# Editing a minibinder against a DUF2771 protein

The starting design was a 91-residue minibinder that lay with its strands and neighbouring loops against a DUF2771 domain-containing protein from Streptomycetaceae. Everything here, structures and outcomes alike, was computed rather than measured.

Target: MKTRRPAALAGAAVLGALALTGCNIDKPTPIVTMVSGTTSVHTEAECYKDDGTIDEKKVDGCLNKTDGVTKLSVSEGGGFSIGVDKELADDGWVLLVDGKPQTQSPIKTTYYSGLRLSYGTPEKESEPLLVQVVQPDGKQGYRGIWSFKVAKK

Starting binder: MKIYFQDLDLIFTKKQKKKAVKKLAKYLEKNLDKLGKSIANKPLKKKNKDEIFVFIEKISDNEASIFAFRNGYPAELIAIYKNGKFKIVKQ

Here is the predicted structure of the unmutated complex.
């Protein structure tokens, strides 16, 4: 009867796996930059498909995620602007503020300027706006969603 | 390499725009490799890697900032205009 000792395969795998996991690069997404004055912030997409359409079941989760999104502070009376990769401009992108489209048709430039904080009431002035860039895919789908929070300094 | 300029006439006269474009293009042609080094992520694709997009953020009638980016990189501040003085911001 041969007795096999359990080799420390978990220990050996840890040593080799540490080297291998160090090369695990997530797929990059296009970058969206938001600018106010001399300040800029940027983000990768909250959700993105490099070869298709975002799963319809996930879209609401992508649009409604507000925790940990990149923040921009804007001076009172100031505005902000958005720069996007050429891919987004080529497809046409949609700008959402608190879920509402800001243009009647998709934006086909890499830069869109002249945005301002808009408050419904004075007590809302301290609340950040959720600003999103949406890259459509076809007539009904989404390829990418980028999110920021924009607040008055 | 192809450099696209947008909205410079928000601040610059036609003559000032020509001077700014010449100075910005010269800087960007010499410093292409510096643009985007601050980002950890890699470019998505090599297509259009030599295209640079330049735009102006108007702050007031006499103040603006100028940003540039390559696809897959954040836009970075490259120049400031204030009270008639145009200066490249070296990073």
């Amino acid at each position: 009867m041969k007795t096999r000792r359990p080799a420390a395969l978990a220990g050996a795998a840890v040593l080799g796996a540490l080297a291998l996991t160090g090369c695990n690069i997530d797929k990059p997404t296009p970058i969206v930059t938001m600018v106010s004055g001399t300040t800029s912030v940027h983000t990768e997409a909250e959700c993105y498909k490099d070869d298709g359409t975002i799963d319809e079941k996930k879209v609401d989760g992508c649009l409604n995620k507000t925790d940990g999104v990149t923040k921009l502070s804007v001076s009172e009376g100031g505005g902000f602007s958005i720069g996007v990769d050429k891919e987004l401009a080529d497809d046409g992108w949609v700008l959402l503020v608190d879920g509402k489209p800001q243009t009647q048709s998709p934006i086909k430039t890499t830069y869109y300027s002249g945005l301002r904080l808009s408050y419904g009431t004075p007590e809302k002035e301290s609340e950040p706006l959720l600003v999103q860039v949406v890259q459509p895919d076809g007539k009904q789908g989404y390829r990418g969603i980028w999110s920021f929070k924009v607040a008055k300094k | 390499m192809k450099i696209y300029f947008q909205d410079l006439d928000l601040i610059f006269t036609k003559k000032q725009k020509k001077k700014a474009v010449k100075k910005l293009a010269k800087y960007l042609e010499k410093n292409l490799d510096k643009l985007g080094k601050s980002i950890a992520n890699k470019p998505l694709k090599k297509k259009n890697k030599d295209e640079i997009f330049v735009f102006i953020e108007k702050i007031s009638d006499n103040e603006a900032s100028i940003f540039a980016f390559r696809n897959g990189y954040p836009a970075e501040l490259i120049a400031i205009y204030k009270n008639g003085k145009f200066k490249i911001v070296k990073q």

Binder F55 and F67 rested on target V35, with E57 hydrogen bonding nearby and F53 lying against target K86 and T110. Each step was compared with the reference, meaning the best design up to then.

## 1. K42H

After K42H, predicted affinity was about the same. Binder loop residue K42 had only grazed target I25 and P28, whereas histidine packed and hydrogen bonded with target E44. Binder K45 also gained polar contacts with target Y48, D50 and E87. These additions brought no clear benefit, and the edit was dropped.

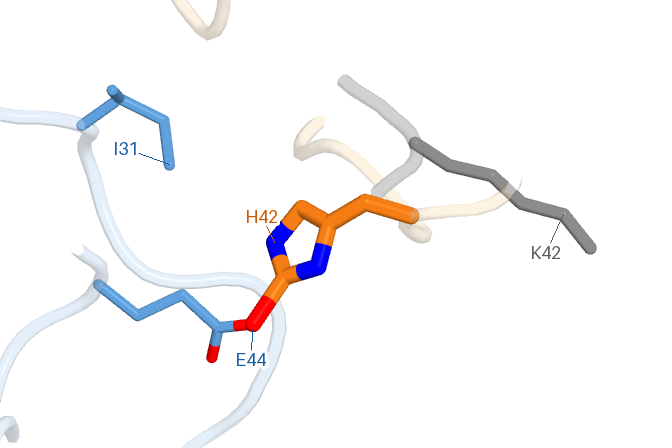
K42H near target I31 and E44, with the old binder overlaid on the new pose (old side chain gray, new orange, target residues blue). Only one of the repeated predictions is pictured each time, with dashes for its possible hydrogen bonds; the text counts only contacts that most of the models share.

## 2. F55H, E57H, N71P, P74E

These edits were predicted to impair binding severely, and no reliable pose emerged. Binder F55 had covered target V35 and Y111, while E57 hydrogen bonded to target G37, S81 and Y111. In the binder's loop, N71 had bonded to the target's K86 backbone and P74 had touched target I31 and H42. Lost nonpolar packing or a distorted loop could have been responsible.

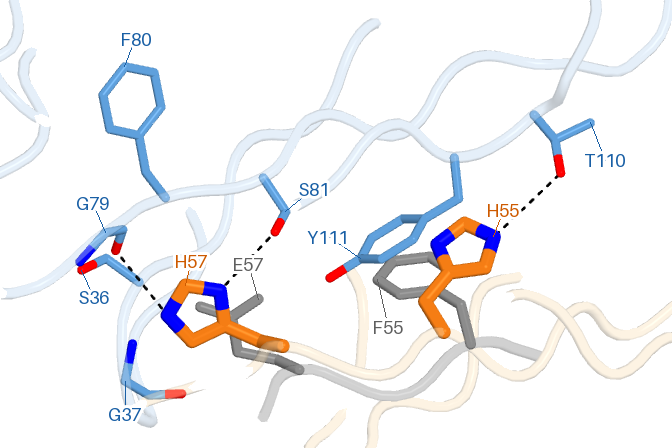
E57H and F55H near target S36, G37, F80, S81 and Y111.

## 3. F53V

Here's my read on F53V: a large loss in predicted affinity. The ring on the binder's second strand had packed against target K86 and T110, and with valine the complex could not be placed confidently. Valine suits strands, so I suspect it simply lacked the reach and flat surface to cover those residues.

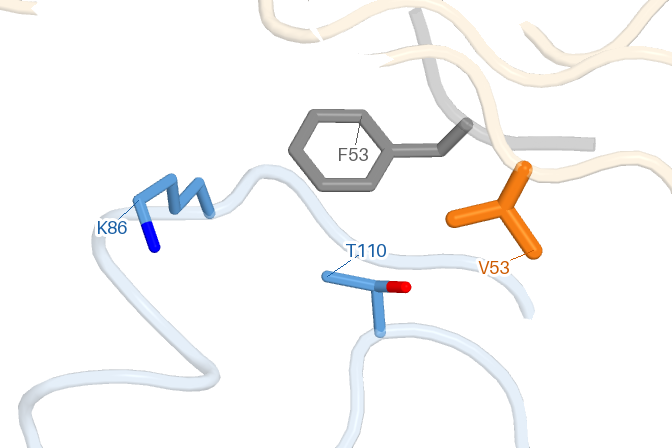
F53V beside target K86 and T110.

## 4. L44T, E57R, S65T

The binder bearing these edits was predicted to engage the target far less tightly than the reference, with no dependable pose. Binder L44 had made no steady contact, but E57 and S65 had both hydrogen bonded to the target's G37 backbone. A long, positive arginine and a branched threonine may have fitted poorly there, though neither was tested alone.

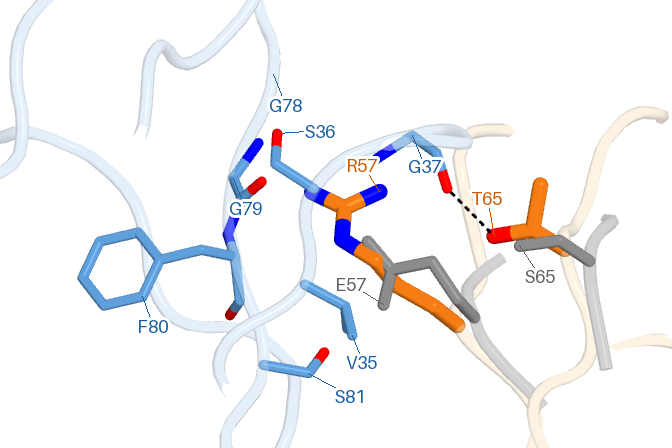
E57R and S65T around target V35, S36, G37 and S81.

## 5. L44F, F67L, A75D

After these edits, predicted affinity was much lower and the pose uncertain. Binder F67, on the third strand, had covered target V35 and T38, while A75 sat against target T33 with a backbone hydrogen bond. Leucine removed a ring and aspartate put charge at a close contact. Either could have hurt, as could the change at loop position 44.

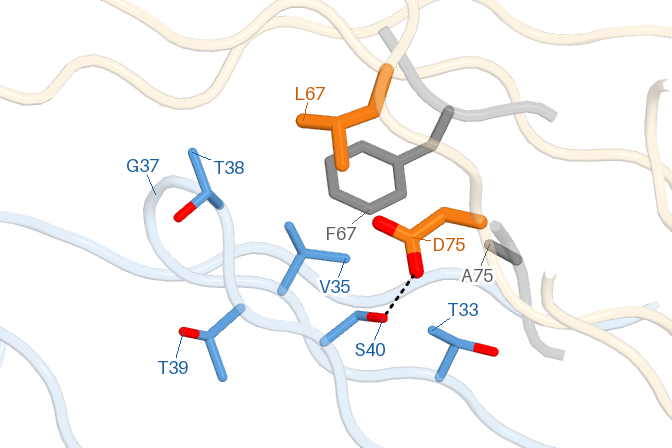
F67L and A75D near target T33, V35 and T38.

## 6. E57I, I59F, N71D

This combination was predicted to weaken binding greatly, leaving no trustworthy pose. Isoleucine gave up binder E57's side-chain hydrogen bonds, and phenylalanine added bulk where I59 had touched target G37. Aspartate also lacks the donor with which N71 presumably bonded to the target's K86 backbone.

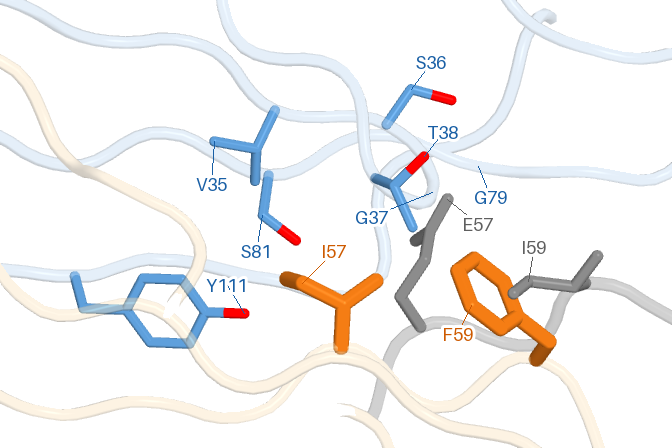
E57I and I59F near target V35, G37, S81 and Y111.

## 7. L44F, F53A, F55Y, F67R

My read on this set: a large loss in modelled affinity, with no convincing pose. It altered the binder rings packed against target K86, T110, Y111 and V35. Shortening F53 echoed step 3, although arginine beside nonpolar target V35 was another plausible problem.

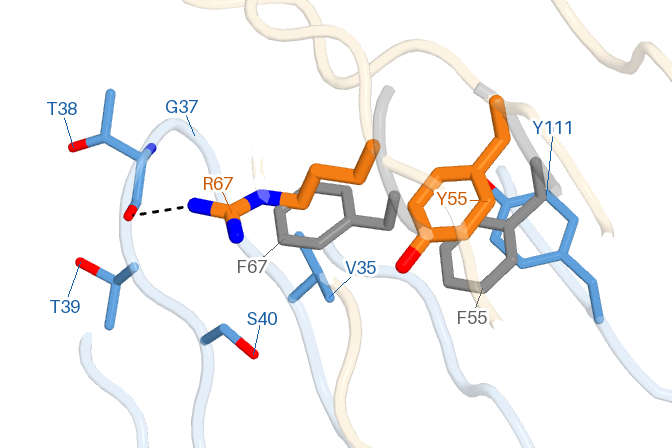
F67R and F55Y near target V35, T38 and Y111.

## 8. E57F

The binder bearing E57F was predicted to bind more tightly than the reference, and replaced it. Glutamate's hydrogen bonds to target G37, S81 and Y111 gave way to a ring lying across target V35, S36, G37, G79, F80 and S81. Glycines leave the backbone exposed, so I infer that this patch suited a flat face better than a charge that is costly to bury. Binder D7 also gained contacts with target Y111 and S113, and A75 with target S40.

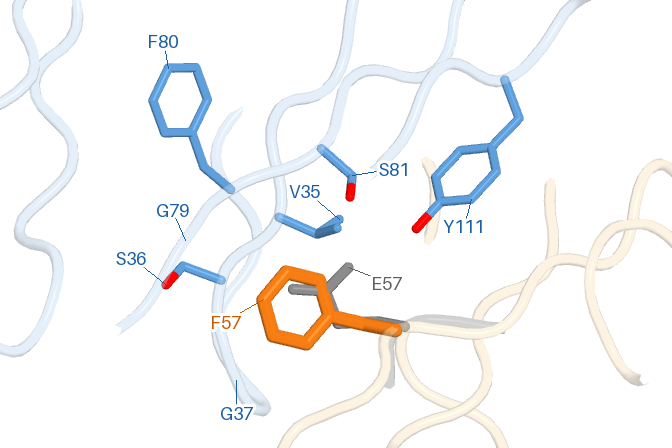
E57F beside target V35, S36, G37, G79, F80, S81 and Y111.

## 9. F53Y, F67I, F69P

After these edits, predicted affinity fell sharply and the pose was unresolved. Binder F67 had by then spanned target V35 and T38 through S40, while F69 touched target V84. Isoleucine offered less surface, and proline may have disrupted the binder's third strand. The effect of the added hydroxyl at binder position 53 could not be separated.

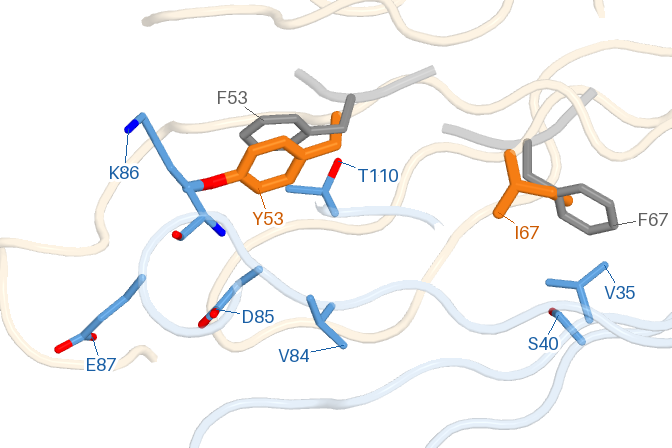
F67I and F53Y near target V35, S40, K86 and T110.

## 10. E51Q, F67Y, F69Q, I80E

These edits were predicted to improve binding, and all entered the reference. Binder Y67 kept a ring on target V35 and T38 while hydrogen bonding to the target backbone at G37 and T39. Q69 traded packing on target V84 for a bond to its backbone. Binder Q51 loosened its contact with target K86, position 80 still only brushed target T38, and D7 lost its recent contacts. Satisfying exposed backbone groups was a plausible benefit, but no edit was isolated.

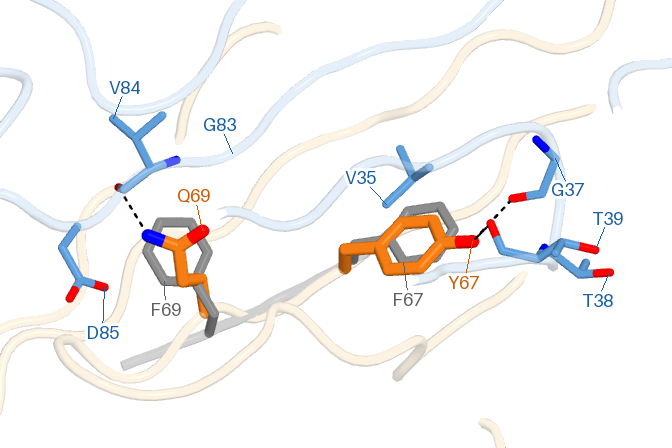
F67Y and F69Q near target V35, G37, T39 and V84.

## 11. K42M, L44F, Q51W, F55K

My read here: a large drop in computed affinity, without a reliable pose. Binder positions 42, 44 and 51 had made little or no contact, whereas F55 had packed on target T110 and Y111. Replacing that ring with a charged lysine was my main suspect, though the other edits all added hydrophobic groups that could have interfered.

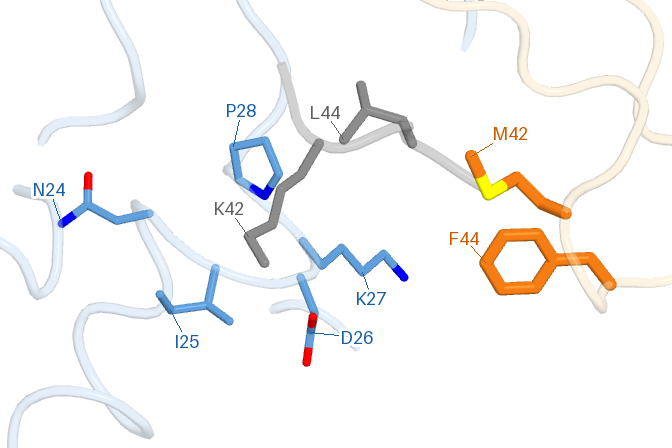
L44F and K42M near target N24 through P28, with the variant overlaid on the earlier pose.

## 12. F57M

The binder bearing F57M was predicted to hold the target less tightly than the reference. Methionine still touched target V35, S36, G79 and F80 but lost G37 and S81. Elsewhere, binder Y67 stopped packing on target T38, and Q6 gained a bond to target T110. Being hydrophobic was apparently insufficient, and the ring's shape seemed to matter.

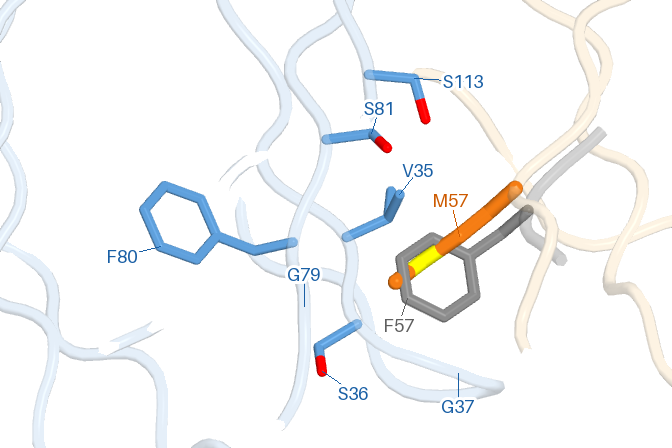
F57M beside target V35, S36, G37, G79, F80 and S81.

## 13. L32P, K45Y, N48Q

After these loop edits, predicted affinity was higher, and all were kept. None of the original residues had made steady target contact. Binder Y45 now packed on target P28, T29, P30 and Y48 and hydrogen bonded to target Y48, D50 and R143. Binder Q48 reached target D85, while P32 stayed out of contact. Elsewhere, binder D7 bonded to target Y111 and I56 lost its backbone bond there. Tyrosine's ring and hydroxyl looked well matched to this mixed patch, but the gain belonged to the set.

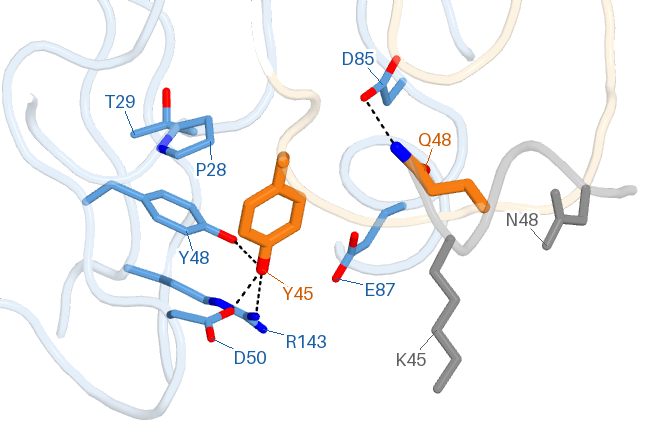
K45Y and N48Q near target P28, Y48, D50, D85 and R143, with the old binder overlaid on the new pose.

## 14. Y45F, F53Y, F57A, E80Y

This set was predicted to impair binding badly. Binder F45 retained some packing but lost the hydrogen bonds to target Y48, D50 and R143. Y53 touched target T110 but no longer K86, and A57 left the glycine-rich patch uncovered. Binder Y80 gained packing on target T38, which apparently could not offset those losses.

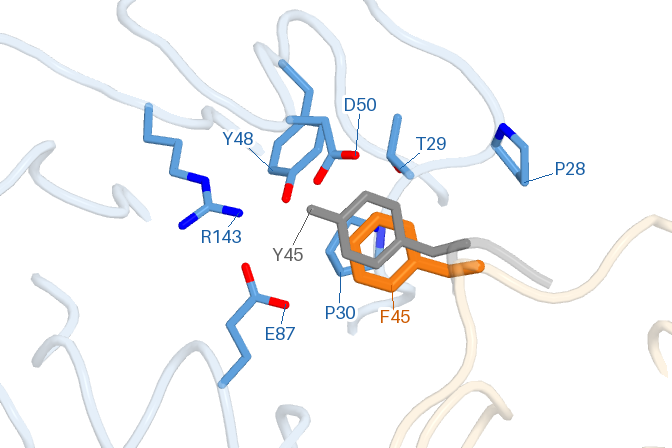
Y45F near target P28, T29, P30, Y48, D50 and R143.

## 15. L77P

My read on L77P: no real difference in predicted affinity. Leucine on the binder's fourth strand had packed on target T38, whereas proline only skimmed T38 and S40. Binder S65 regained packing on target T38, perhaps compensating. The reference stayed unchanged.

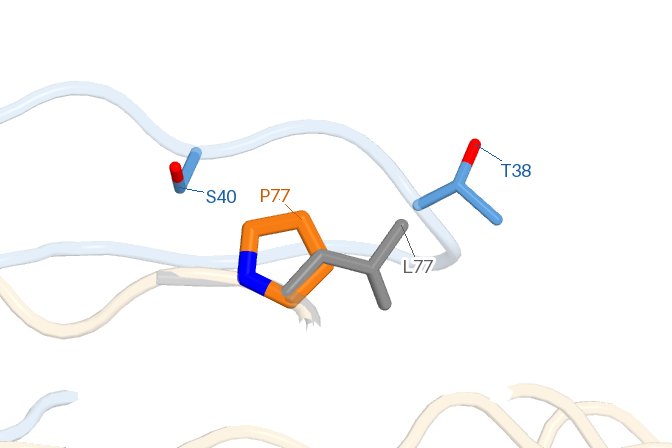
L77P beside target T38 and S40.

## 16. K46Y

The binder bearing K46Y was predicted to bind less tightly than the reference. Binder loop residue K46 had formed a salt bridge with target E87, and tyrosine found no steady partner. Binder Q48, Q6 and D7 also lost hydrogen bonds, although I56 regained one. The charge pairing may have helped position this loop.

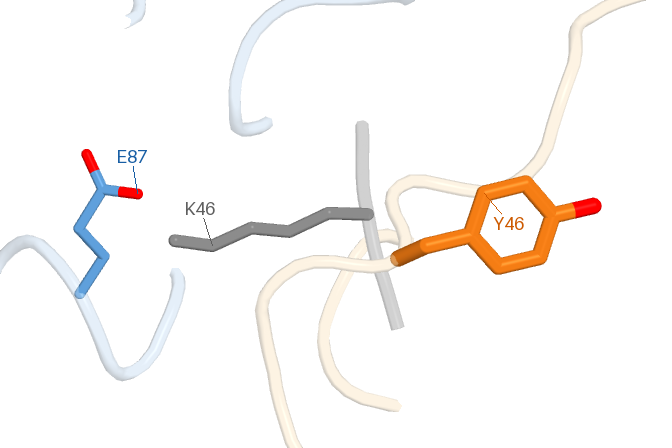
K46Y beside target E87.

## What this target wants from a binder

The best design came from step 13 and carried L32P, K45Y, N48Q, E51Q, E57F, F67Y, F69Q and I80E. It was predicted to bind far better than the start, with a confidently modelled interface.

Final binder: MKIYFQDLDLIFTKKQKKKAVKKLAKYLEKNPDKLGKSIANKPLYKKQKDQIFVFIFKISDNEASIYAQRNGYPAELIAEYKNGKFKIVKQ

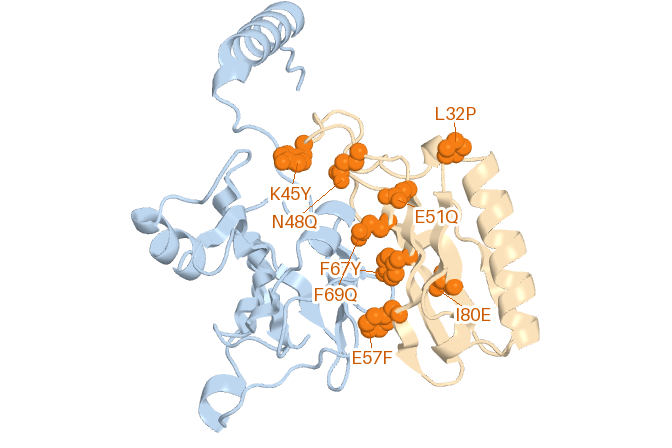
The final complex, with the target pale blue, the binder pale orange and side chains that differ from the start as orange spheres.

The predictions favored aromatic faces along the binder's second strand: F53 on target K86 and T110, F55 on target V35 and Y111, and F57 over target G37 and G79. Single edits supported positions 53 and 57, while the case for 55 rested on combinations.

Around that core, they favored side chains with specific polar partners. Binder Y67 and Q69 bonded to the target backbone, Y45 to target Y48, D50 and R143, and Q48 to target D85, although all arrived in groups. Binder K46 supplied a positive charge for target E87.

The changes to avoid, on these predictions, were shrinking F53, replacing F57's ring and removing K46's charge. Combinations that took the ring from binder position 55 or 67 also fared poorly, while positions 42 and 77 tolerated the single edits tried.